Changing a minibinder against a Lactobacillaceae TetR-type protein

The target is an HTH tetR-type domain-containing protein from Lactobacillaceae.

Target sequence: MTTDLRVIKTRETIKRGFLACIDRQYFSKLTIAELTHEMQINKSTFYTYYEDKYDLRSKLIASALQSFSNSIDISYLKLTPSEIKNYEQKLPTALLPLFKQRATFMTLWSPKLESNVFEQMEKIFVEKFLAALATTPPAESNVHYQELQARLFAASAMQVIKWWFEISPTTPVTEVARIIAACLTSGTYVAFNSPTRHHNP

Starting binder: SPPDPNETPPERERRERLEKIAQQLLFLIAFLQMQIGMVLAQGTGSPAARERLRALQEKLAEAQRVRAEVMAELS

Backbone model:
Amino acid sequence: MTTDLRVIKTRETIKRGFLACIDRQYFSKLTIAELTHEMQINKSTFYTYYEDKYDLRSKLIASALQSFSNSIDISYLKLTPSEIKNYEQKLPTALLPLFKQRATFMTLWSPKLESNVFEQMEKIFVEKFLAALATTPPAESNVHYQELQARLFAASAMQVIKWWFEISPTTPVTEVARIIAACLTSGTYVAFNSPTRHHNP
Amino acid sequence: SPPDPNETPPERERRERLEKIAQQLLFLIAFLQMQIGMVLAQGTGSPAARERLRALQEKLAEAQRVRAEVMAELS
């Protein structure tokens, strides 16, 4: 599939300009004139790509959510450990690629975007986790507890990621991964039942 | 740990690939440990529950071994 390189570069210019505007101003108060001035394009160029600022916001959010969904694709949980080791190119999940996009996500989480991107990311996480559980049948009596567990894990993992991006971006990705994995297996049990165990800052 | 400042581009690509694999195995290990906990909490009175526990424990042991190998390659 071939896409004109000029189109790709123009779309990236529009994305960066939009995010820069959101860093400074609420979405509802932005005009096309302000957006196109930031982007250094004329209005006719903008309208070639987007119907209006709402269309732009919608498409940028959809693209970011797709990128996030790809970063936390946990379909590899169905594979054997040997398969994971020998063919990682099919398994595009890693915290480091997500971290490289942190500035974009921090802007998208801002109240100034006037959207609910963080909540939508949590929902994607829940859906992925529940799909992974479905490949290992649960006991019949705890379907509702599996949903609760997925929600608690997703909330915890997303808060670790948000803390990592906003508060402690120097924390190594390996430590972040360990913290998130701990939320899955020993979060509430270890946190409440380990007399002196704390995650050291 | 920080990467070697004299790392070549092929060496960086290999290290990043191994780190991705190690991270994926970390999450698989955690996921298997959680599933084992769920099976144990529900009881292993049925042959089906015991077989499920055995299969999960077997996969967990393999995942831990493979991750240890990957981590050794990174050190």
């Amino acid at each position: 599939m071939t896409t004109d390189l000029r189109v790709i570069k123009t779309r990236e210019t529009i994305k960066r300009g939009f995010l820069a505007c959101i860093d400074r101003q609420y979405f509802s108060k932005l005009t096309i004139a302000e957006l196109t001035h930031e982007m250094q394009i004329n209005k006719s160029t903008f309208y070639t790509y987007y119907e209006d600022k709402y269309d732009l916001r919608s498409k940028l959010i959809a693209s970011a959510l797709q990128s996030f969904s790809n970063s936390i694709d946990i379909s590899y949980l169905k594979l054997t450990p040997s398969e994971i080791k020998n063919y990682e190119q099919k398994l595009p999940t890693a915290l480091l690629p997500l971290f490289k996009q942190r500035a974009t996500f921090m802007t998208l989480w801002s109240p100034k975007l006037e959207s609910n991107v963080f909540e939508q990311m949590e929902k994607i996480f829940v859906e992925k986790f529940l799909a992974a559980l479905a490949t290992t049948p649960p006991a019949e009596s705890n379907v509702h507890y599996q949903e609760l567990q997925a929600r608690l894990f997703a909330a915890s993992a997303m808060q670790v990621i948000k803390w990592w991006f906003e508060i402690s971006p120097t924390t190594p990705v390996t430590e972040v991964a360990r913290i998130i994995a701990a939320c899955l297996t020993s979060g509430t049990y270890v946190a409440f039942n380990s007399p002196t165990r704390h995650h050291n800052p | 740990s920080p990467p070697d400042p004299n790392e070549t581009p092929p060496e960086r690509e290999r290290r990043e690939r191994l780190e991705k694999i190690a991270q994926q195995l970390l999450f698989l290990i955690a996921f298997l440990q959680m599933q084992i906990g769920m099976v144990l909490a529900q009881g292993t009175g049925s042959p089906a529950a015991r077989e499920r526990l055995r299969a999960l424990q077997e996969k967990l042991a393999e995942a831990q071994r493979v991750r240890a190998e990957v981590m050794a390659e990174l050190s």

All structures and binding effects described here are computed, and none has been measured in the laboratory.

1. M38K+A63S scores far below the starting design. Binder M38, in helix 1, rests against target Q146, and binder A63, in helix 2, against target P81. The mutant cannot be placed reliably on the target. Both changes make a nonpolar contact residue polar, and either could be responsible.

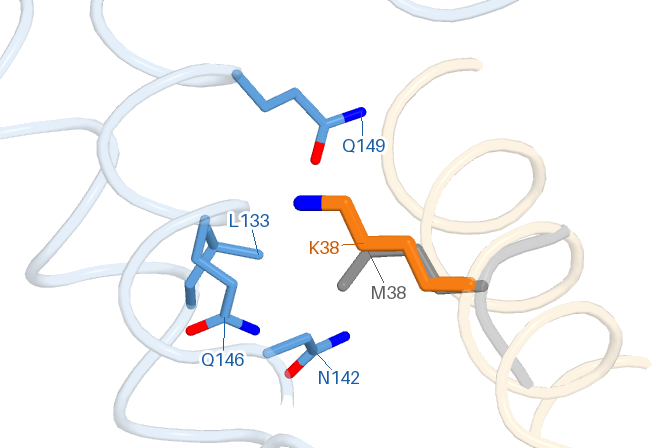
M38K laid onto the parent's pose near target L133, N142, Q146 and Q149, with the old side chain gray, the new one orange and the target's residues blue. The close-ups each come from a single predicted structure, whose polar contacts are dashed; the discussion ignores those that don't recur across predictions.

2. I21F+L26M is predicted to bind much worse. In helix 1 of the parent, I21 lies against target K85, and L26 against target R178 and A181. No dependable pose emerges for the mutant. Both replacements are hydrophobic, so the trouble may be one of shape.

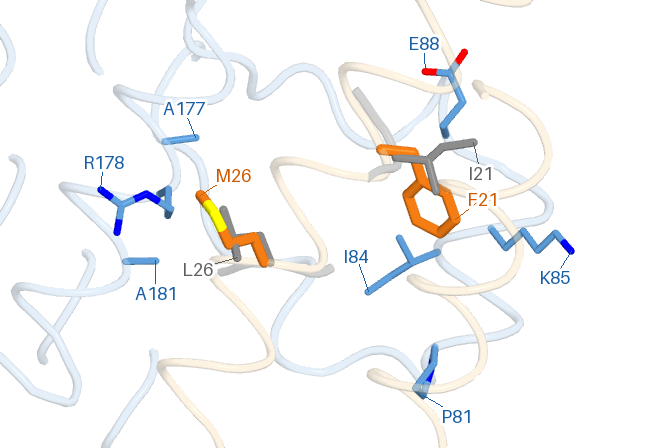
I21F and L26M on the parent's pose, with target I84, K85, R178 and A181.

3. Q42I+R52F comes out far behind in the prediction. Binder Q42 meets target N142 and binder R52 meets target T136, both in the same target loop. With these polar side chains turned hydrophobic, the binder's placement becomes uncertain. Two greasy groups may be too much beside this partly polar loop.

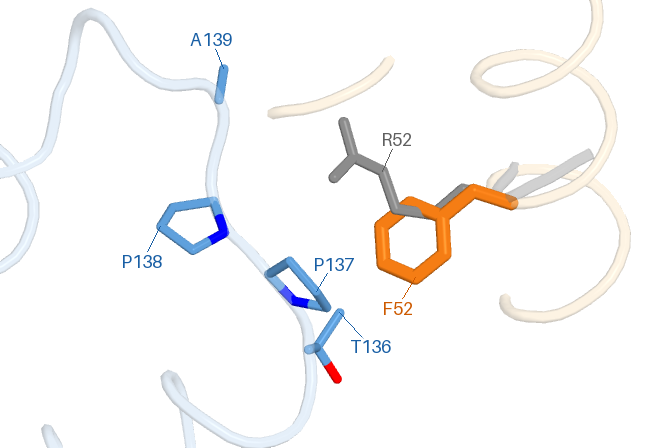
R52F on the parent's pose, beside target T136 to A139.

4. Q42M is predicted to stabilize the complex and becomes the parent. The methionine touches target N142, just as the glutamine did. It has a similar reach without a polar amide to satisfy, but the unchanged contact does not explain the gain.

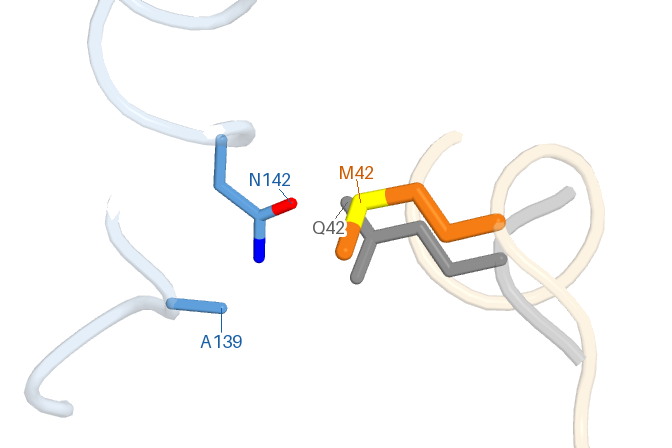
Q42M with target A139 and N142.

5. Q24F+A63Y scores well below the new parent. Binder Q24 sits against target Y76, and the small binder A63 against target P81. The mutant finds no convincing pose. An aromatic ring could crowd either site, though the two effects cannot be separated.

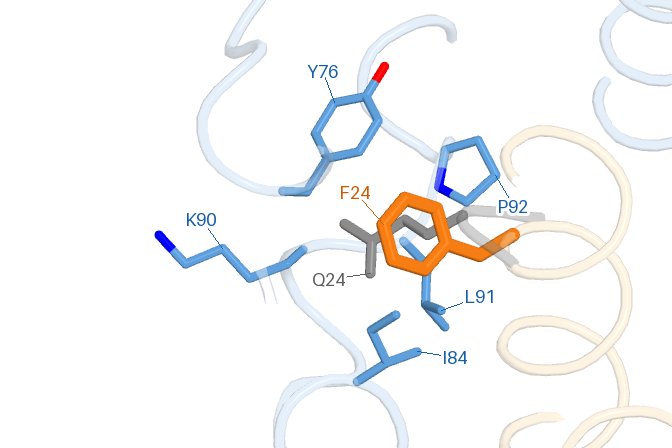
Q24F among target Y76, I84, L91 and P92.

6. F27M+M42N is predicted to destabilize the complex severely. The ring of binder F27 nestles among target Y76, A177, I180 and A181, while binder M42 touches target N142. How the mutant would sit is unresolved. Methionine gives up the ring's broad, rigid surface, but the shorter, polar asparagine at 42 may also contribute.

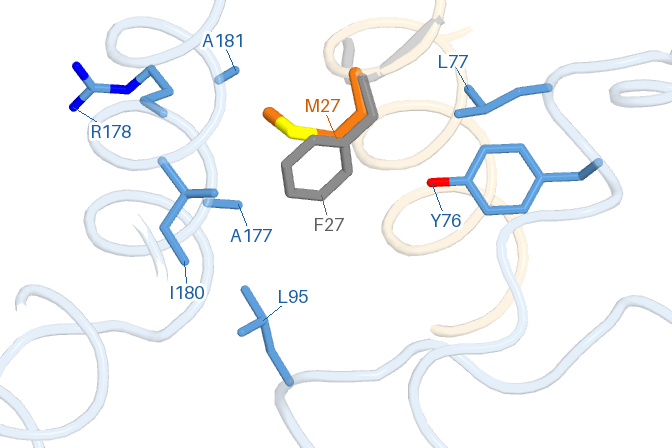
F27M on the parent's pose, surrounded by target Y76, L77, A177, I180 and A181.

7. K20L+A30H comes out far ahead in the prediction, and both changes are carried forward. Binder position 20 only grazes target T93, whether lysine or leucine. Binder A30 touches target A181 and L184; histidine keeps these, adds target A182 and T185, and hydrogen-bonds to T185. Nearby, binder F27 trades target A177 and I180 for L77, F153 and L184, and binder L26 loses target A177. The contacts suggest that histidine fills spare room and that F27 finds a more hydrophobic seat, although neither change is tested alone.

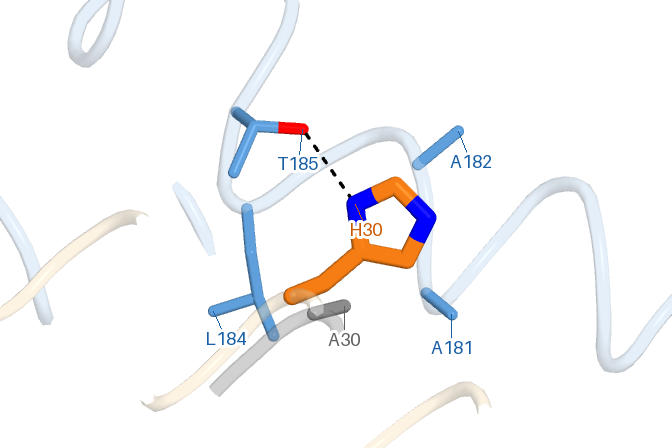
A30H against target A181, A182, L184 and T185.

8. M42Q+R52Y is predicted to bind far worse than this parent. Binder M42 now lies along target S141 and N142, whereas binder R52 has no persistent partner on the target. The mutant has no trustworthy pose. Losing the methionine's contacts could matter, but so could the tyrosine.

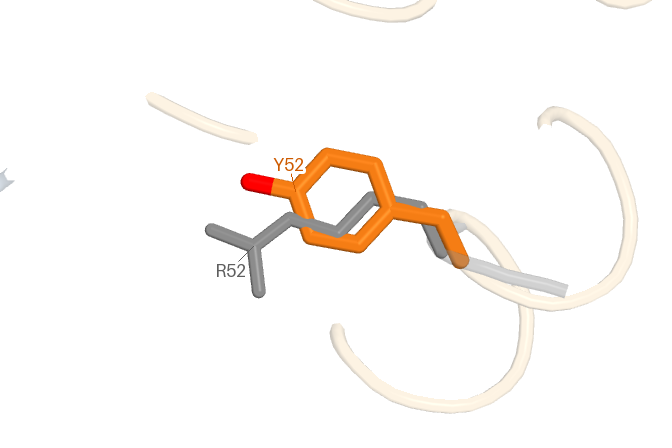
R52Y on the parent's pose, with no target residue close enough to draw.

9. M42Q alone also scores far below the parent. Binder M42's contacts with target S141 and N142 give way to an ill-defined complex, so the previous result needs no help from the tyrosine. The size of the drop is hard to explain from such peripheral contacts, especially as the starting design is placed on the target with glutamine here.

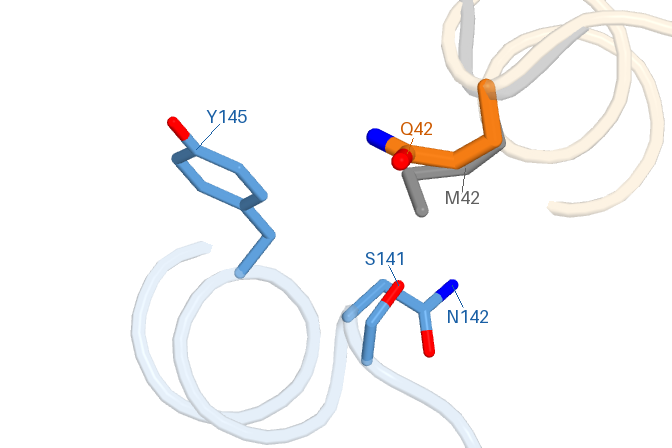
M42Q on the parent's pose, near target S141, N142 and Y145.

10. Q23F+M71Q comes out behind in the prediction. Binder Q23 touches target T174 and A177, and phenylalanine keeps only A177. Binder position 71 makes no lasting target contact with either side chain. Elsewhere, binder L28 gains target P81, but binder K59 loses its hydrogen bond to the backbone of target L77. These lost contacts may outweigh the gain, and either change could be behind the shift.

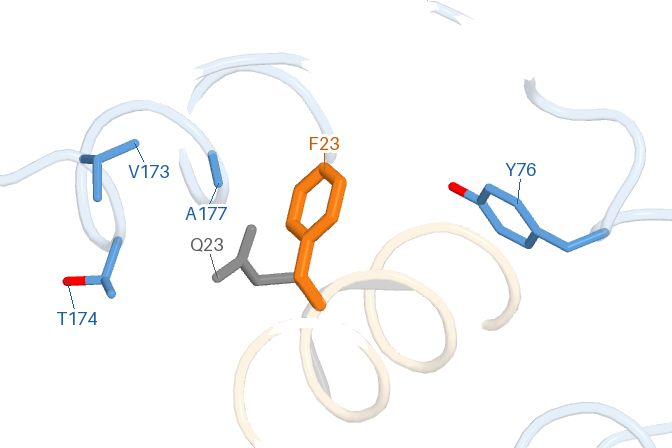
Q23F with target Y76, V173, T174 and A177.

11. Q24M+M42Q is predicted to bind better and becomes the parent. Binder Q24 touches target Y76 and L91, and methionine extends this to I84 and P92. Binder R17 and I21 also pick up target L91. At binder position 42, contact with target S141 and N142 fades to a light brush with E140, N142 and Y145. Since M42Q alone scores far below the same parent, Q24M is what makes the difference. A flexible, nonpolar chain probably suits this hydrophobic patch better than an amide, and may make methionine at 42 dispensable.

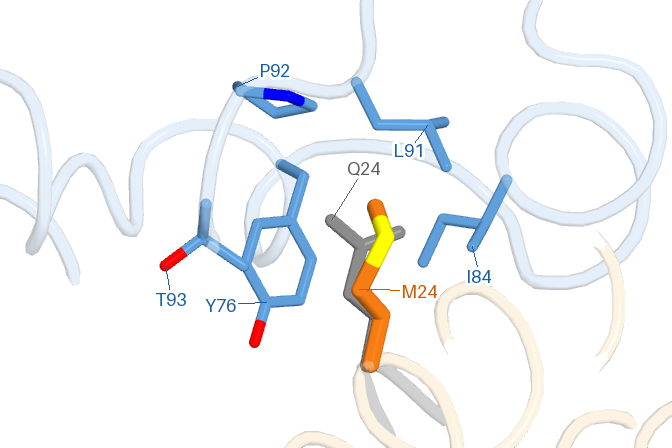
Q24M among target Y76, I84, L91 and P92.

12. E62Y+E69W is predicted to destabilize the complex greatly. On binder helix 2, E62 leans on target P81 and E69 forms a salt bridge with target K85. The mutant settles into no reliable arrangement. Tryptophan cannot keep that charge pair, and the added bulk at either position may compound the loss.

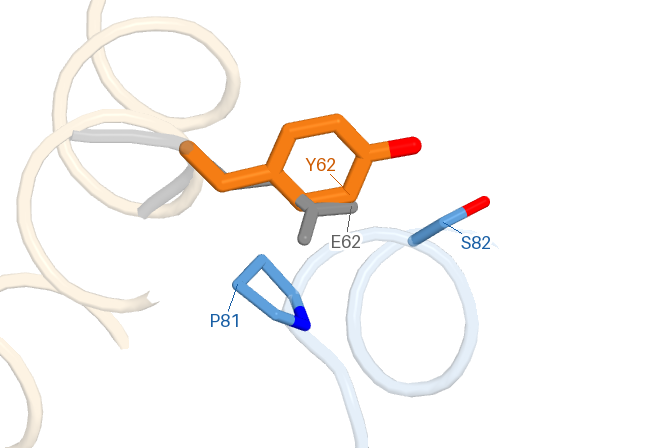
E62Y on the parent's pose, next to target P81 and S82.

13. R17L+A48F falls far behind in the prediction. Binder R17 hydrogen-bonds to the backbone of target Y87 and lies against target L91, while binder A48 has no regular contact. The mutant adopts a different pose, with its L17 on target Y145 and its F48 on target P111. Leucine's side chain cannot donate a hydrogen bond, and the new ring may favor another surface, so either could drive the move.

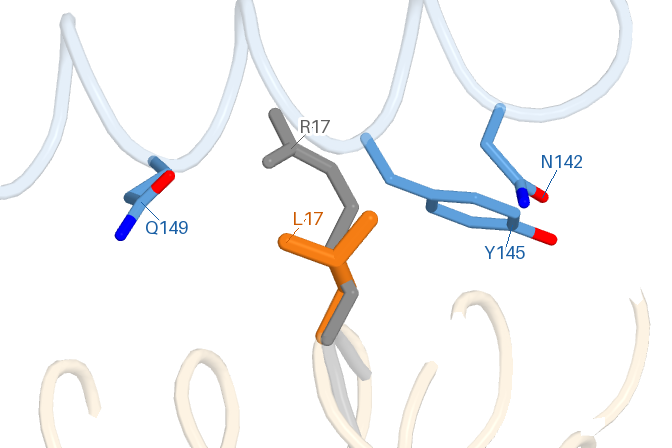
R17L with the old binder laid onto the new pose, near target N142, Y145 and Q149.

14. I21F+Q23N scores far below the parent. Binder I21 now fits against target I84, K85 and L91, and binder Q23 reaches target T174 and A177. The mutant's position on the target is left in doubt. Both mutants containing I21F fare badly, which hints that a ring is too large there, but the shorter asparagine could also lose its contacts.

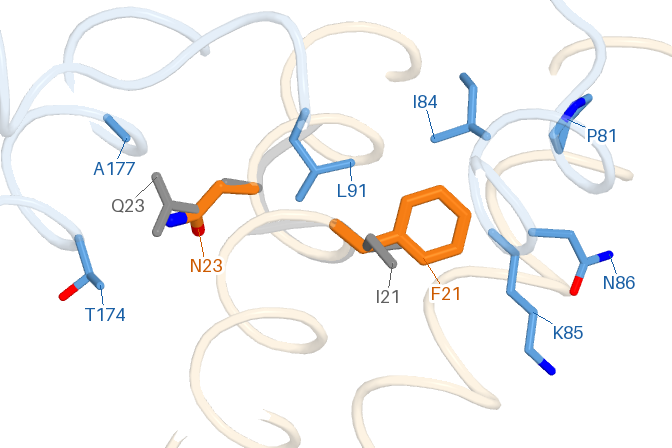
I21F and Q23N on the parent's pose, with target I84, K85, L91, T174 and A177.

15. R52F is predicted to bind much worse. Binder R52 only skims target P137, P138 and A139, yet the mutant yields no credible pose. Such faint contacts do not account for this. The arginine may instead serve the binder itself, as a charged surface residue on helix 2.

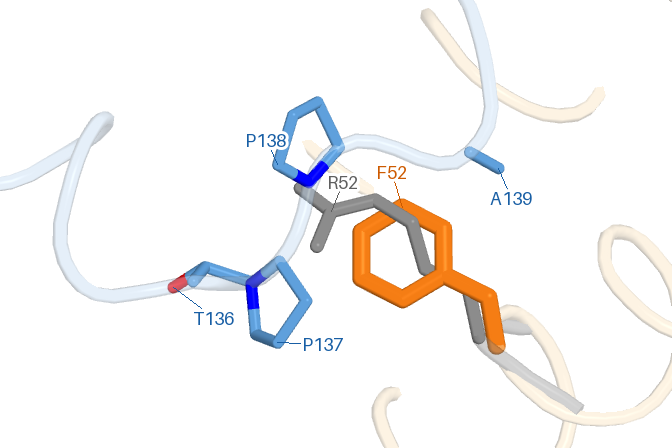
R52F on the parent's pose, alongside target T136, P137, P138 and A139.

The best design is mutant 11, which scores far above the start and has a confidently predicted interface. It carries K20L+Q24M+A30H, with position 42 back at glutamine.

Final binder: SPPDPNETPPERERRERLELIAQMLLFLIHFLQMQIGMVLAQGTGSPAARERLRALQEKLAEAQRVRAEVMAELS

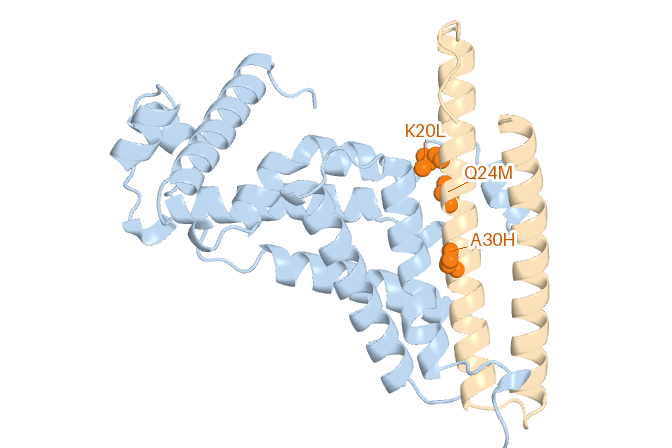
The whole final complex, with the target pale blue, the binder pale orange and the side chains that differ from the start as orange spheres.

The predictions favor a largely hydrophobic face on binder helix 1. At its center, binder F27 meets target L77, F153, A181 and L184, and binder F31 meets target L77, F129, A132 and L133. Aliphatic binder residues L20, I21, L25 and L28 line the stretch from target L77 to L91. The best-supported change is a flexible, nonpolar methionine at binder position 24, against target Y76, I84, L91 and P92.

Around this core, the favored design has a few well-placed polar groups. Binder H30, introduced together with L20, hydrogen-bonds to target T185 and the backbone of A181, and binder R17 to the backbone of target Y87. On helix 2, binder K59 bonds to the backbone of target L77 and L79, a small A63 sits against target P81, and acidic E69 and E73 pair with target K85.

The predictions argue against phenylalanine in place of binder R52. Less firmly, because these changes come only in pairs, they discourage aromatic rings at binder positions 21, 23, 24, 48, 62, 63 and 69, and the loss of binder R17, F27 or M38. Binder position 42 depends on its context: methionine is favored while 24 is glutamine, but glutamine is tolerated once 24 is methionine.